# A helical minibinder against acylphosphatase

The binder covers a patch of acylphosphatase where a loop carrying glycine, valine and an exposed phenylalanine runs into a short helix. Lysines and an arginine surround these hydrophobic side chains with positive charge.

Target sequence: MLCHFSIPCVSDSMATGSGNVGSKETTNVSFVSCDFEVFGTVQGVFFRKHTQKEATKLNLVGWVKNASSGTVQGHMEGRKDNINKMKTWLRTTGSPKSKITKADFSNEKTITQLNGTSFNVNK

Starting binder, 92 residues: MKKIIKLRKEHKKEIKELGNPELIKAFKKFYDHIEKEAKLNKFDEEKALKFRDDVEKIYGDNFPAKSILDDINDEIEDMILEKEEEEEEEEQ

Structure prediction before any mutation:
Amino acid sequence: MLCHFSIPCVSDSMATGSGNVGSKETTNVSFVSCDFEVFGTVQGVFFRKHTQKEATKLNLVGWVKNASSGTVQGHMEGRKDNINKMKTWLRTTGSPKSKITKADFSNEKTITQLNGTSFNVNK
Amino acid sequence: MKKIIKLRKEHKKEIKELGNPELIKAFKKFYDHIEKEAKLNKFDEEKALKFRDDVEKIYGDNFPAKSILDDINDEIEDMILEKEEEEEEEEQ
């Protein structure tokens, strides 16, 4: 699809004419893939366990781990709306006793198939 | 269980160096409790967080014992998650 606007809010919005150009307009599912790093009091507060539960609830796949630097790092893939919900959770909520100072997201891209079947906690 | 026992040995000197007899006693009780939970394979996230809160009230957020509590709770977290994975495999 020739959506030239890099700003547009919907990447799978192919409404302009895709119904008239053959029959391939409706079966393409796209996902978002990104990495995250969460800063603050995020180790020793069961953050990984709660991240896995929230990501699983949102049908995301990927992984989370504690970094030696004291942050929590991970990778997530799934539908864009659920990725956005997870980003908000990682910025504002976390585990009950966590104190999040910031969450960074990087390497964001659109993918056509998930690279896994579950969201795992890495050690 | 072996990882909890290893952590307890590694932390024993560091806890003594805190120089607070009441805190030394509290850590001993907490470790005894965690080792009992590990034998039963039944961990309580809320009790672990309460102990962390109790220590934090004494020393504040950036206290000498924070890394000890982080290590303990991260290991408890790992054991909870391992149990949950085993339970999911049995349901298949």

The binder's third and fourth helices lie across target G44, V45 and F46, while its acidic side chains reach toward target R48, K49, K97 and K123. Every structure here is a prediction, and each change in binding comes from a computational model's assessment of that structure, with nothing measured. Each step mutates the parent, the best binder so far.

## Step 1: E45->M, R52->W, E82->Q

This variant ranks far worse than the parent. Binder M45 still rests on target F46, but gives up glutamate's salt bridge to target K49 and hydrogen bond to target H50. Binder Q82 loses the bridge to target K123, while W52 lies against target G44 and V45. The added hydrophobic contact apparently cannot replace the lost charge pairs.

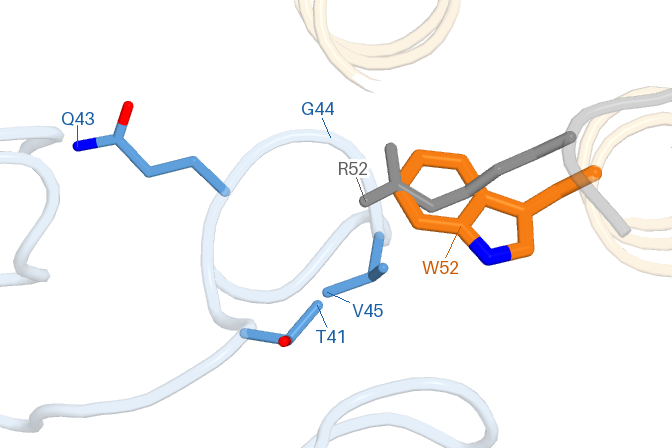
R52->W near target Q43, G44 and V45, with the old side chain gray, the new one orange and target residues blue. In every panel, a dashed line is a polar contact in that particular model; some don't hold up in repeat predictions, and the text doesn't count them.

## Step 2: K28->D, A38->I, D70->S

These mutations are expected to reduce affinity sharply. Binder positions 28 and 38 have no lasting target contact before or after. Binder D70 sits against target G44, which serine only grazes, and the salt bridges to target K99 also disappear. Weaker cover of the loop may contribute, though the distant mutations could disturb the fold.

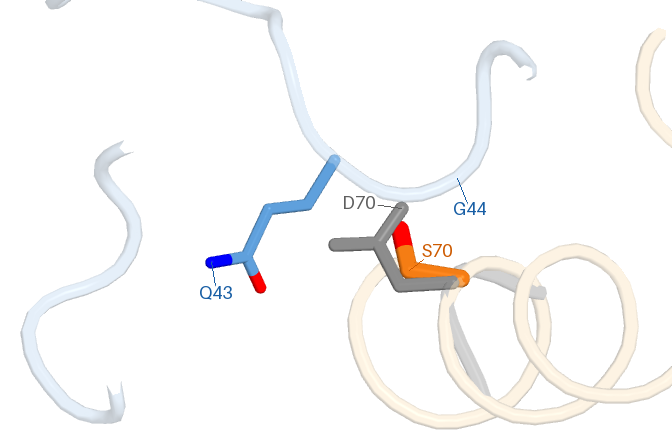
D70->S beside target Q43 and G44.

## Step 3: D53->E, E56->D, E77->D

The result ranks far worse, and no reliable complex is predicted. In the parent, binder D53 and E56 pair with target K97 and K99, while binder E77 bridges to target R48 and accepts hydrogen bonds from the backbone of target F47, R48 and K49. All charges are preserved, so reach probably matters: aspartate may be too short for that backbone site.

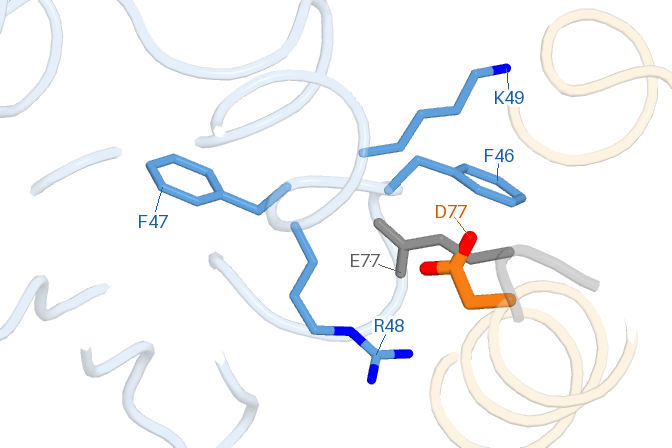
E77->D with target F46, F47, R48 and K49.

## Step 4: A48->V, L81->E, E82->A

A large reduction in affinity is expected. Binder V48 touches target F46 just as alanine does. Binder E81 keeps leucine's contact with target V121 but loses target K49, and A82 cannot pair with target K123. Moving the acid one place along the helix seems a poor substitute for the original arrangement.

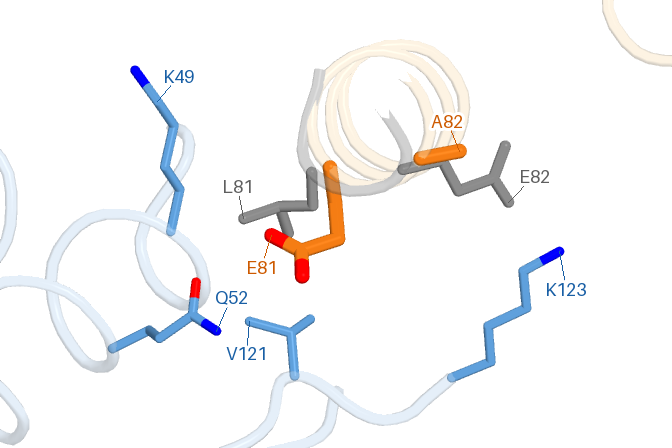
L81->E and E82->A near target K49, V121 and K123.

## Step 5: A48->I, N73->L, E82->R

Again the variant ranks far below the parent. Binder I48 stays on target F46, but leucine at binder position 73 cannot make asparagine's hydrogen bond to the target G44 backbone, and it loses contact with F46. Binder R82 puts a positive charge where an acid paired with target K123. Either polar loss could be costly.

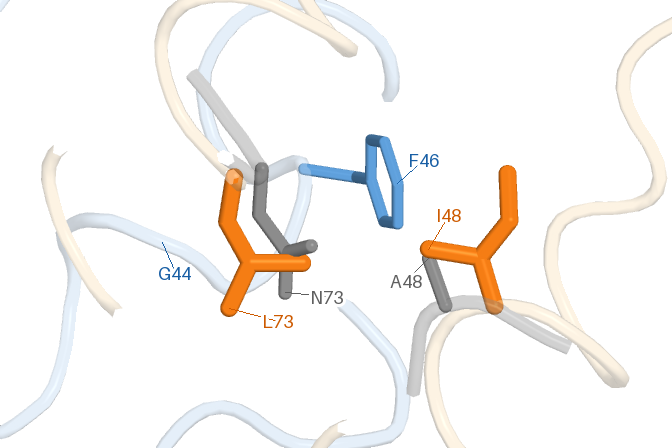
N73->L and A48->I around target G44 and F46.

## Step 6: L49->P, I80->L, E82->P

This combination ranks far worse, with no dependable binding arrangement. In the parent, binder L49 nestles against target V45, F46 and K97, I80 touches target K49, and E82 pairs with target K123. Proline lacks the backbone NH that a helix needs, so placing one in each contacting helix plausibly distorts the binding face.

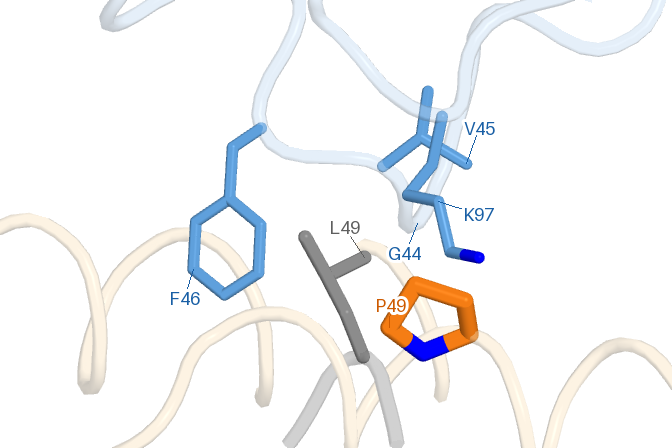
L49->P near target V45, F46 and K97.

## Step 7: K3->Q, D74->T, E77->Q

Here affinity is expected to fall. Binder Q3 removes a positive charge near target K123, which should be harmless. However, T74 loses aspartate's hydrogen bonds with target G44, R48 and N66. Binder Q77 stays in place but lacks the salt bridge to target R48 and the hydrogen bond to the target F47 backbone. The first turn of a helix exposes NH groups, which suit a carboxylate better than an amide.

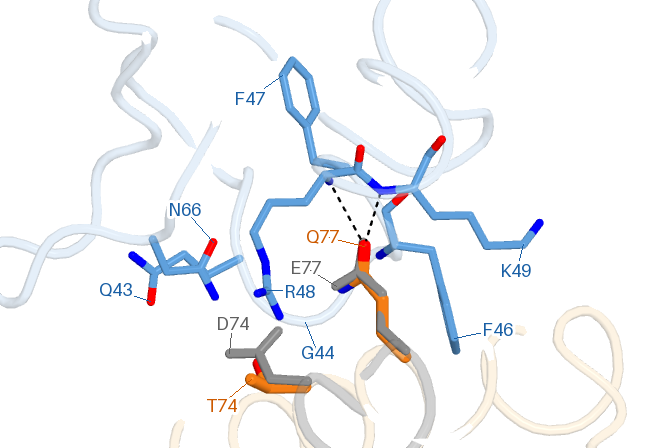
E77->Q and D74->T near target G44, F47, R48 and N66.

## Step 8: L49->F, D78->F, I80->L

The variant ranks much worse and has no trustworthy predicted placement. Phenylalanine may crowd the space binder L49 fills beside target V45 and F46, and at binder position 78 it removes an acid paired with target R48. The change against target K49, I80->L, is milder, but the effects cannot be separated.

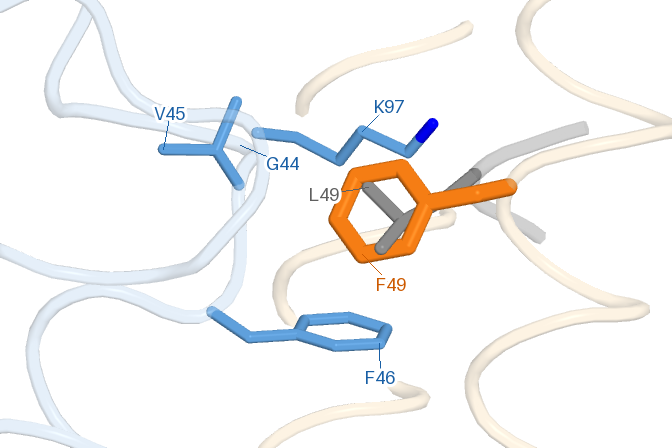
L49->F near target V45, F46 and K97.

## Step 9: D74->N, E82->D, E89->A

These mutations are expected to enhance affinity, and all are carried into the new parent. Binder N74 has aspartate's shape and keeps its hydrogen bonds with target G44, R48 and N66, suggesting that this site needs geometry more than charge. Binder D82 still pairs with target K123, now joined by binder E85. Position 89 of the binder stays clear of the target. No single mutation can claim the gain.

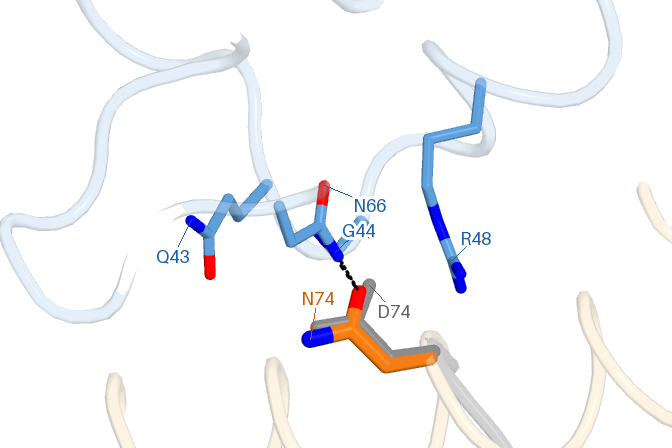
D74->N among target Q43, G44, R48 and N66.

## Step 10: E45->N, D70->R, L81->R

This set ranks far worse than the new parent, and its binding position is uncertain. It removes the charge that binder E45 offers target K49, and puts arginines where binder D70 meets target G44 and binder L81 meets target K49, V121 and K123. Repulsion from an already positive surface is a likely cause.

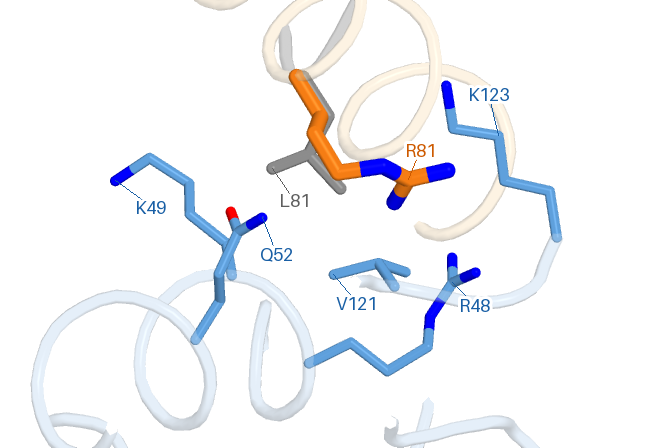
L81->R, laid onto the parent's pose, near target K49, V121 and K123.

## Step 11: E10->D, P64->L, E91->N

The variant ranks better and becomes the parent, with all three mutations retained. None of these positions holds a steady target contact before or after, although binder N74 gains a hydrogen bond to target Q43. Replacing proline might alter how the fourth helix begins, but the contacts do not explain the improvement directly.

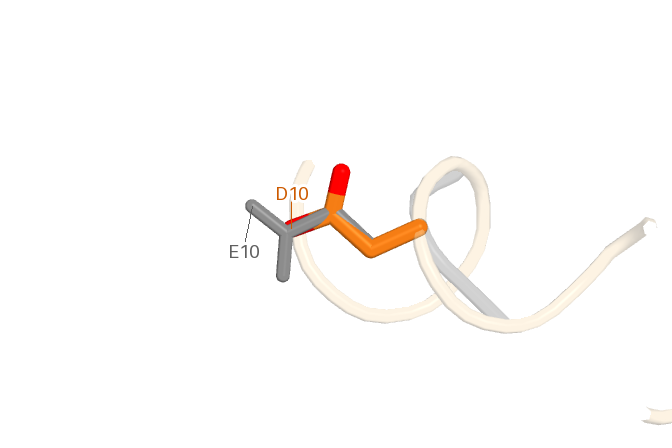
E10->D, with no target residue close enough to draw.

## Step 12: L18->Q, D53->E, D70->A

Affinity is expected to drop steeply. Binder E53 loses aspartate's salt bridge to target K97, and A70 hardly reaches target G44. Binder R52 also leaves target V45 and bonds to the target Q43 backbone. Binder position 18 is away from the interface, so a loosened hold on the loop and K97 is the more visible explanation.

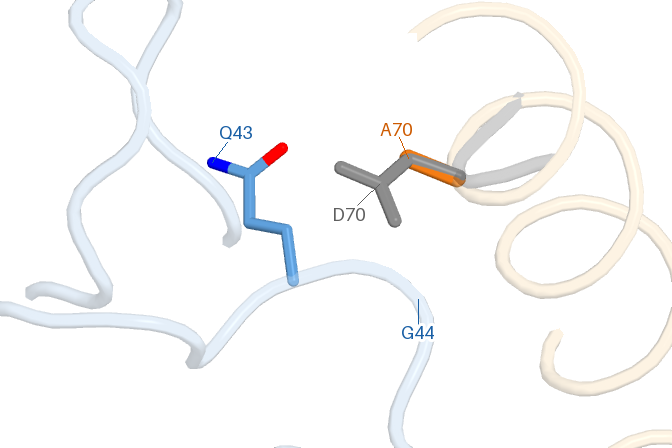
D70->A beside target Q43 and G44.

## Step 13: L49->I, R52->H, E77->Y

This design ranks far worse, and the prediction settles on no convincing complex. Isoleucine reshapes binder position 49 against target F46, while histidine lacks the reach of binder R52 toward target G44 and V45. Tyrosine cannot reproduce the charged grip of binder E77 on target R48 and the neighboring backbone, probably a serious loss.

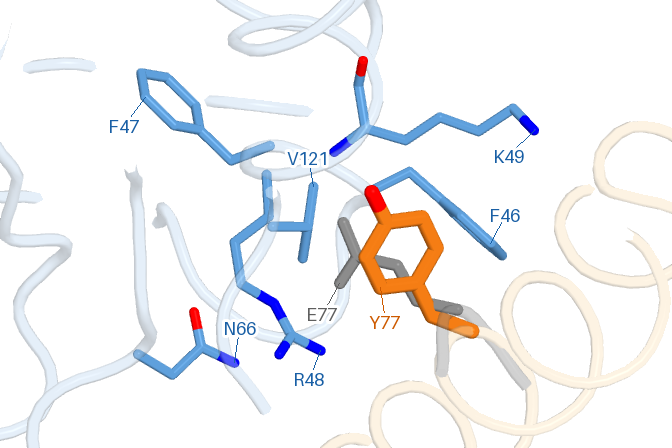
E77->Y near target F46, F47, R48 and K49.

## Step 14: K50->A, D53->E, I68->A

The mutations are expected to reduce affinity. Neither alanine replaces a residue in steady contact with the target. As in step 12, binder E53 fails to keep the bridge to target K97, suggesting that the longer acid places its charge poorly. Trimming binder I68 could also weaken the binder's own packing.

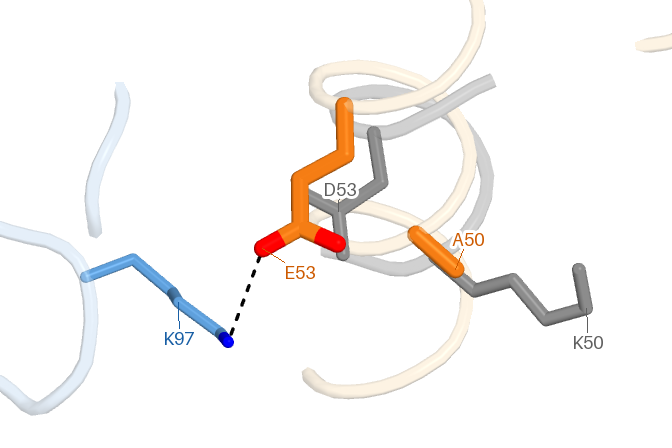
D53->E and K50->A near target K97.

## Step 15: D78->E, I80->W, L81->G

This variant ranks well below the parent, a large setback. Binder E78 retains the bridge to target R48, and W80 still touches target K49. Glycine, however, loses all the contact binder L81 makes with target K49, V121 and K123, and tends to loosen helices. That may explain why binder D70, N74 and E85 also lose contacts.

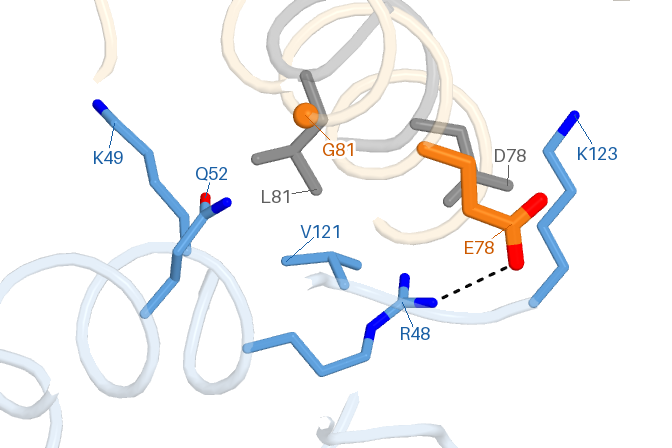
D78->E and L81->G near target R48, K49, V121 and K123.

## Step 16: K2->P, D70->S, I76->V

A large loss of affinity is expected. Binder position 2 is outside the interface, and V76 still meets target F46. Binder S70 comes away from target G44, and binder N73 loses both its hydrogen bond to that glycine and its contact with F46. Together with step 2, this suggests that binder D70 helps seat its helix on the loop.

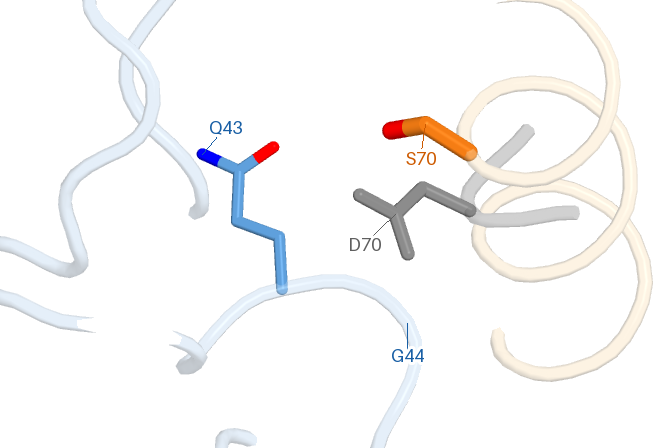
D70->S beside target Q43 and G44.

## Step 17: K66->M, I76->V, I80->L

The variant ranks about level with the parent, which is kept. Binder position 66 stays off the target, V76 remains on target F46, and L80 touches both target F46 and K49. Binder E56 regains its bridge to target K99, while R52 loses its bond to target G44. I76->V and I80->L appear tolerable, which points to their companion mutations in steps 6, 8 and 16.

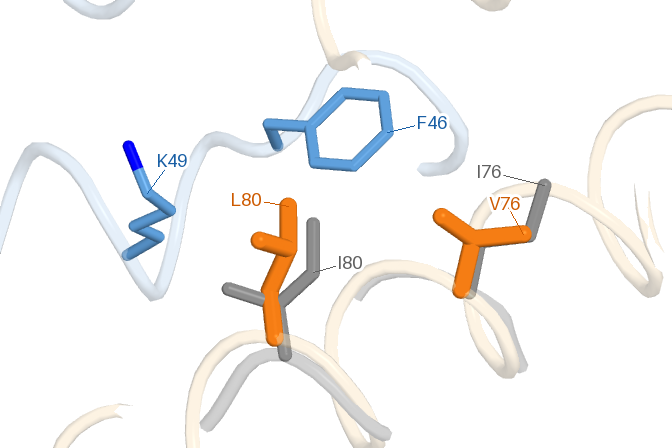
I80->L and I76->V against target F46 and K49.

## Step 18: E45->D, D70->N, D82->A

Affinity is expected to be much reduced. Binder D45 still pairs with target K49 but no longer reaches target H50. Binder N70 only brushes the target loop, and A82 drops the bridge to target K123. Unlike at binder position 74, the amide seems not to stand in for the acid at 70, though it is not tested alone.

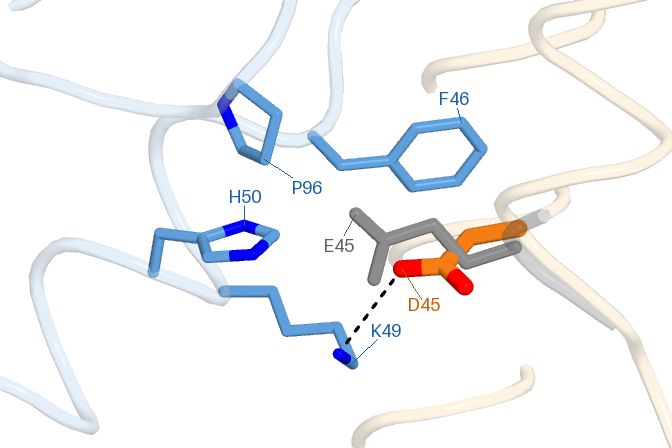
E45->D near target F46, K49 and H50.

## Step 19: E45->K, R52->F, D82->S

The design ranks far worse, without a credible predicted complex. Binder K45 reverses the charge facing target K49, F52 lacks arginine's hydrogen bond donors for the target G44 backbone, and S82 removes the acid beside target K123. Each change plausibly spoils a polar pairing.

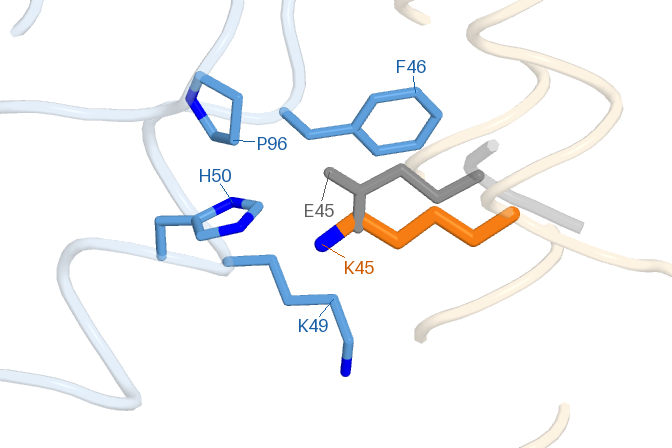
E45->K near target F46, K49 and H50.

## The best design

The design from step 11 is the best overall. It ranks better than the start, has a confidently predicted interface, and carries E10->D, P64->L, D74->N, E82->D, E89->A and E91->N.

Final binder: MKKIIKLRKDHKKEIKELGNPELIKAFKKFYDHIEKEAKLNKFDEEKALKFRDDVEKIYGDNFLAKSILDDINNEIEDMILDKEEEEEAENQ

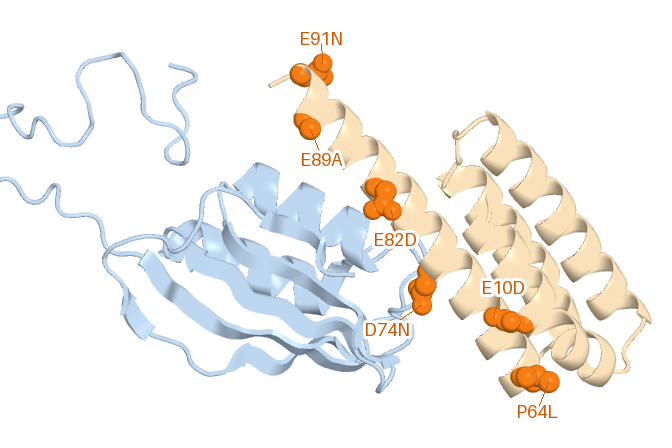
The final complex, with the target pale blue, the binder pale orange and side chains that differ from the start as orange spheres.

## What this target wants

Because mutations come in groups, preferences at single positions remain inferences. The predictions favor aliphatic side chains around target F46, supplied by binder A48, L49 and I76, with binder I80 against target K49 and L81 against target V121. Modest substitutions at binder positions 76 and 80 appear acceptable.

Along the target loop and the start of its helix, they favor precisely placed polar groups: binder R52, D70, N73 and N74 around target G44, and binder E77 against the exposed backbone and target R48. The positive rim calls for acids, with binder E45 facing target K49, D53 facing K97, D78 facing R48, and D82 and E85 facing K123. Length seems to matter at binder positions 45, 53 and 77, whereas either acid serves at 82.

The predictions argue against new positive charges facing this rim, removal of the paired acids, proline or glycine within the contacting stretches of helix, and aromatic rings in place of the binder's fitted polar side chains.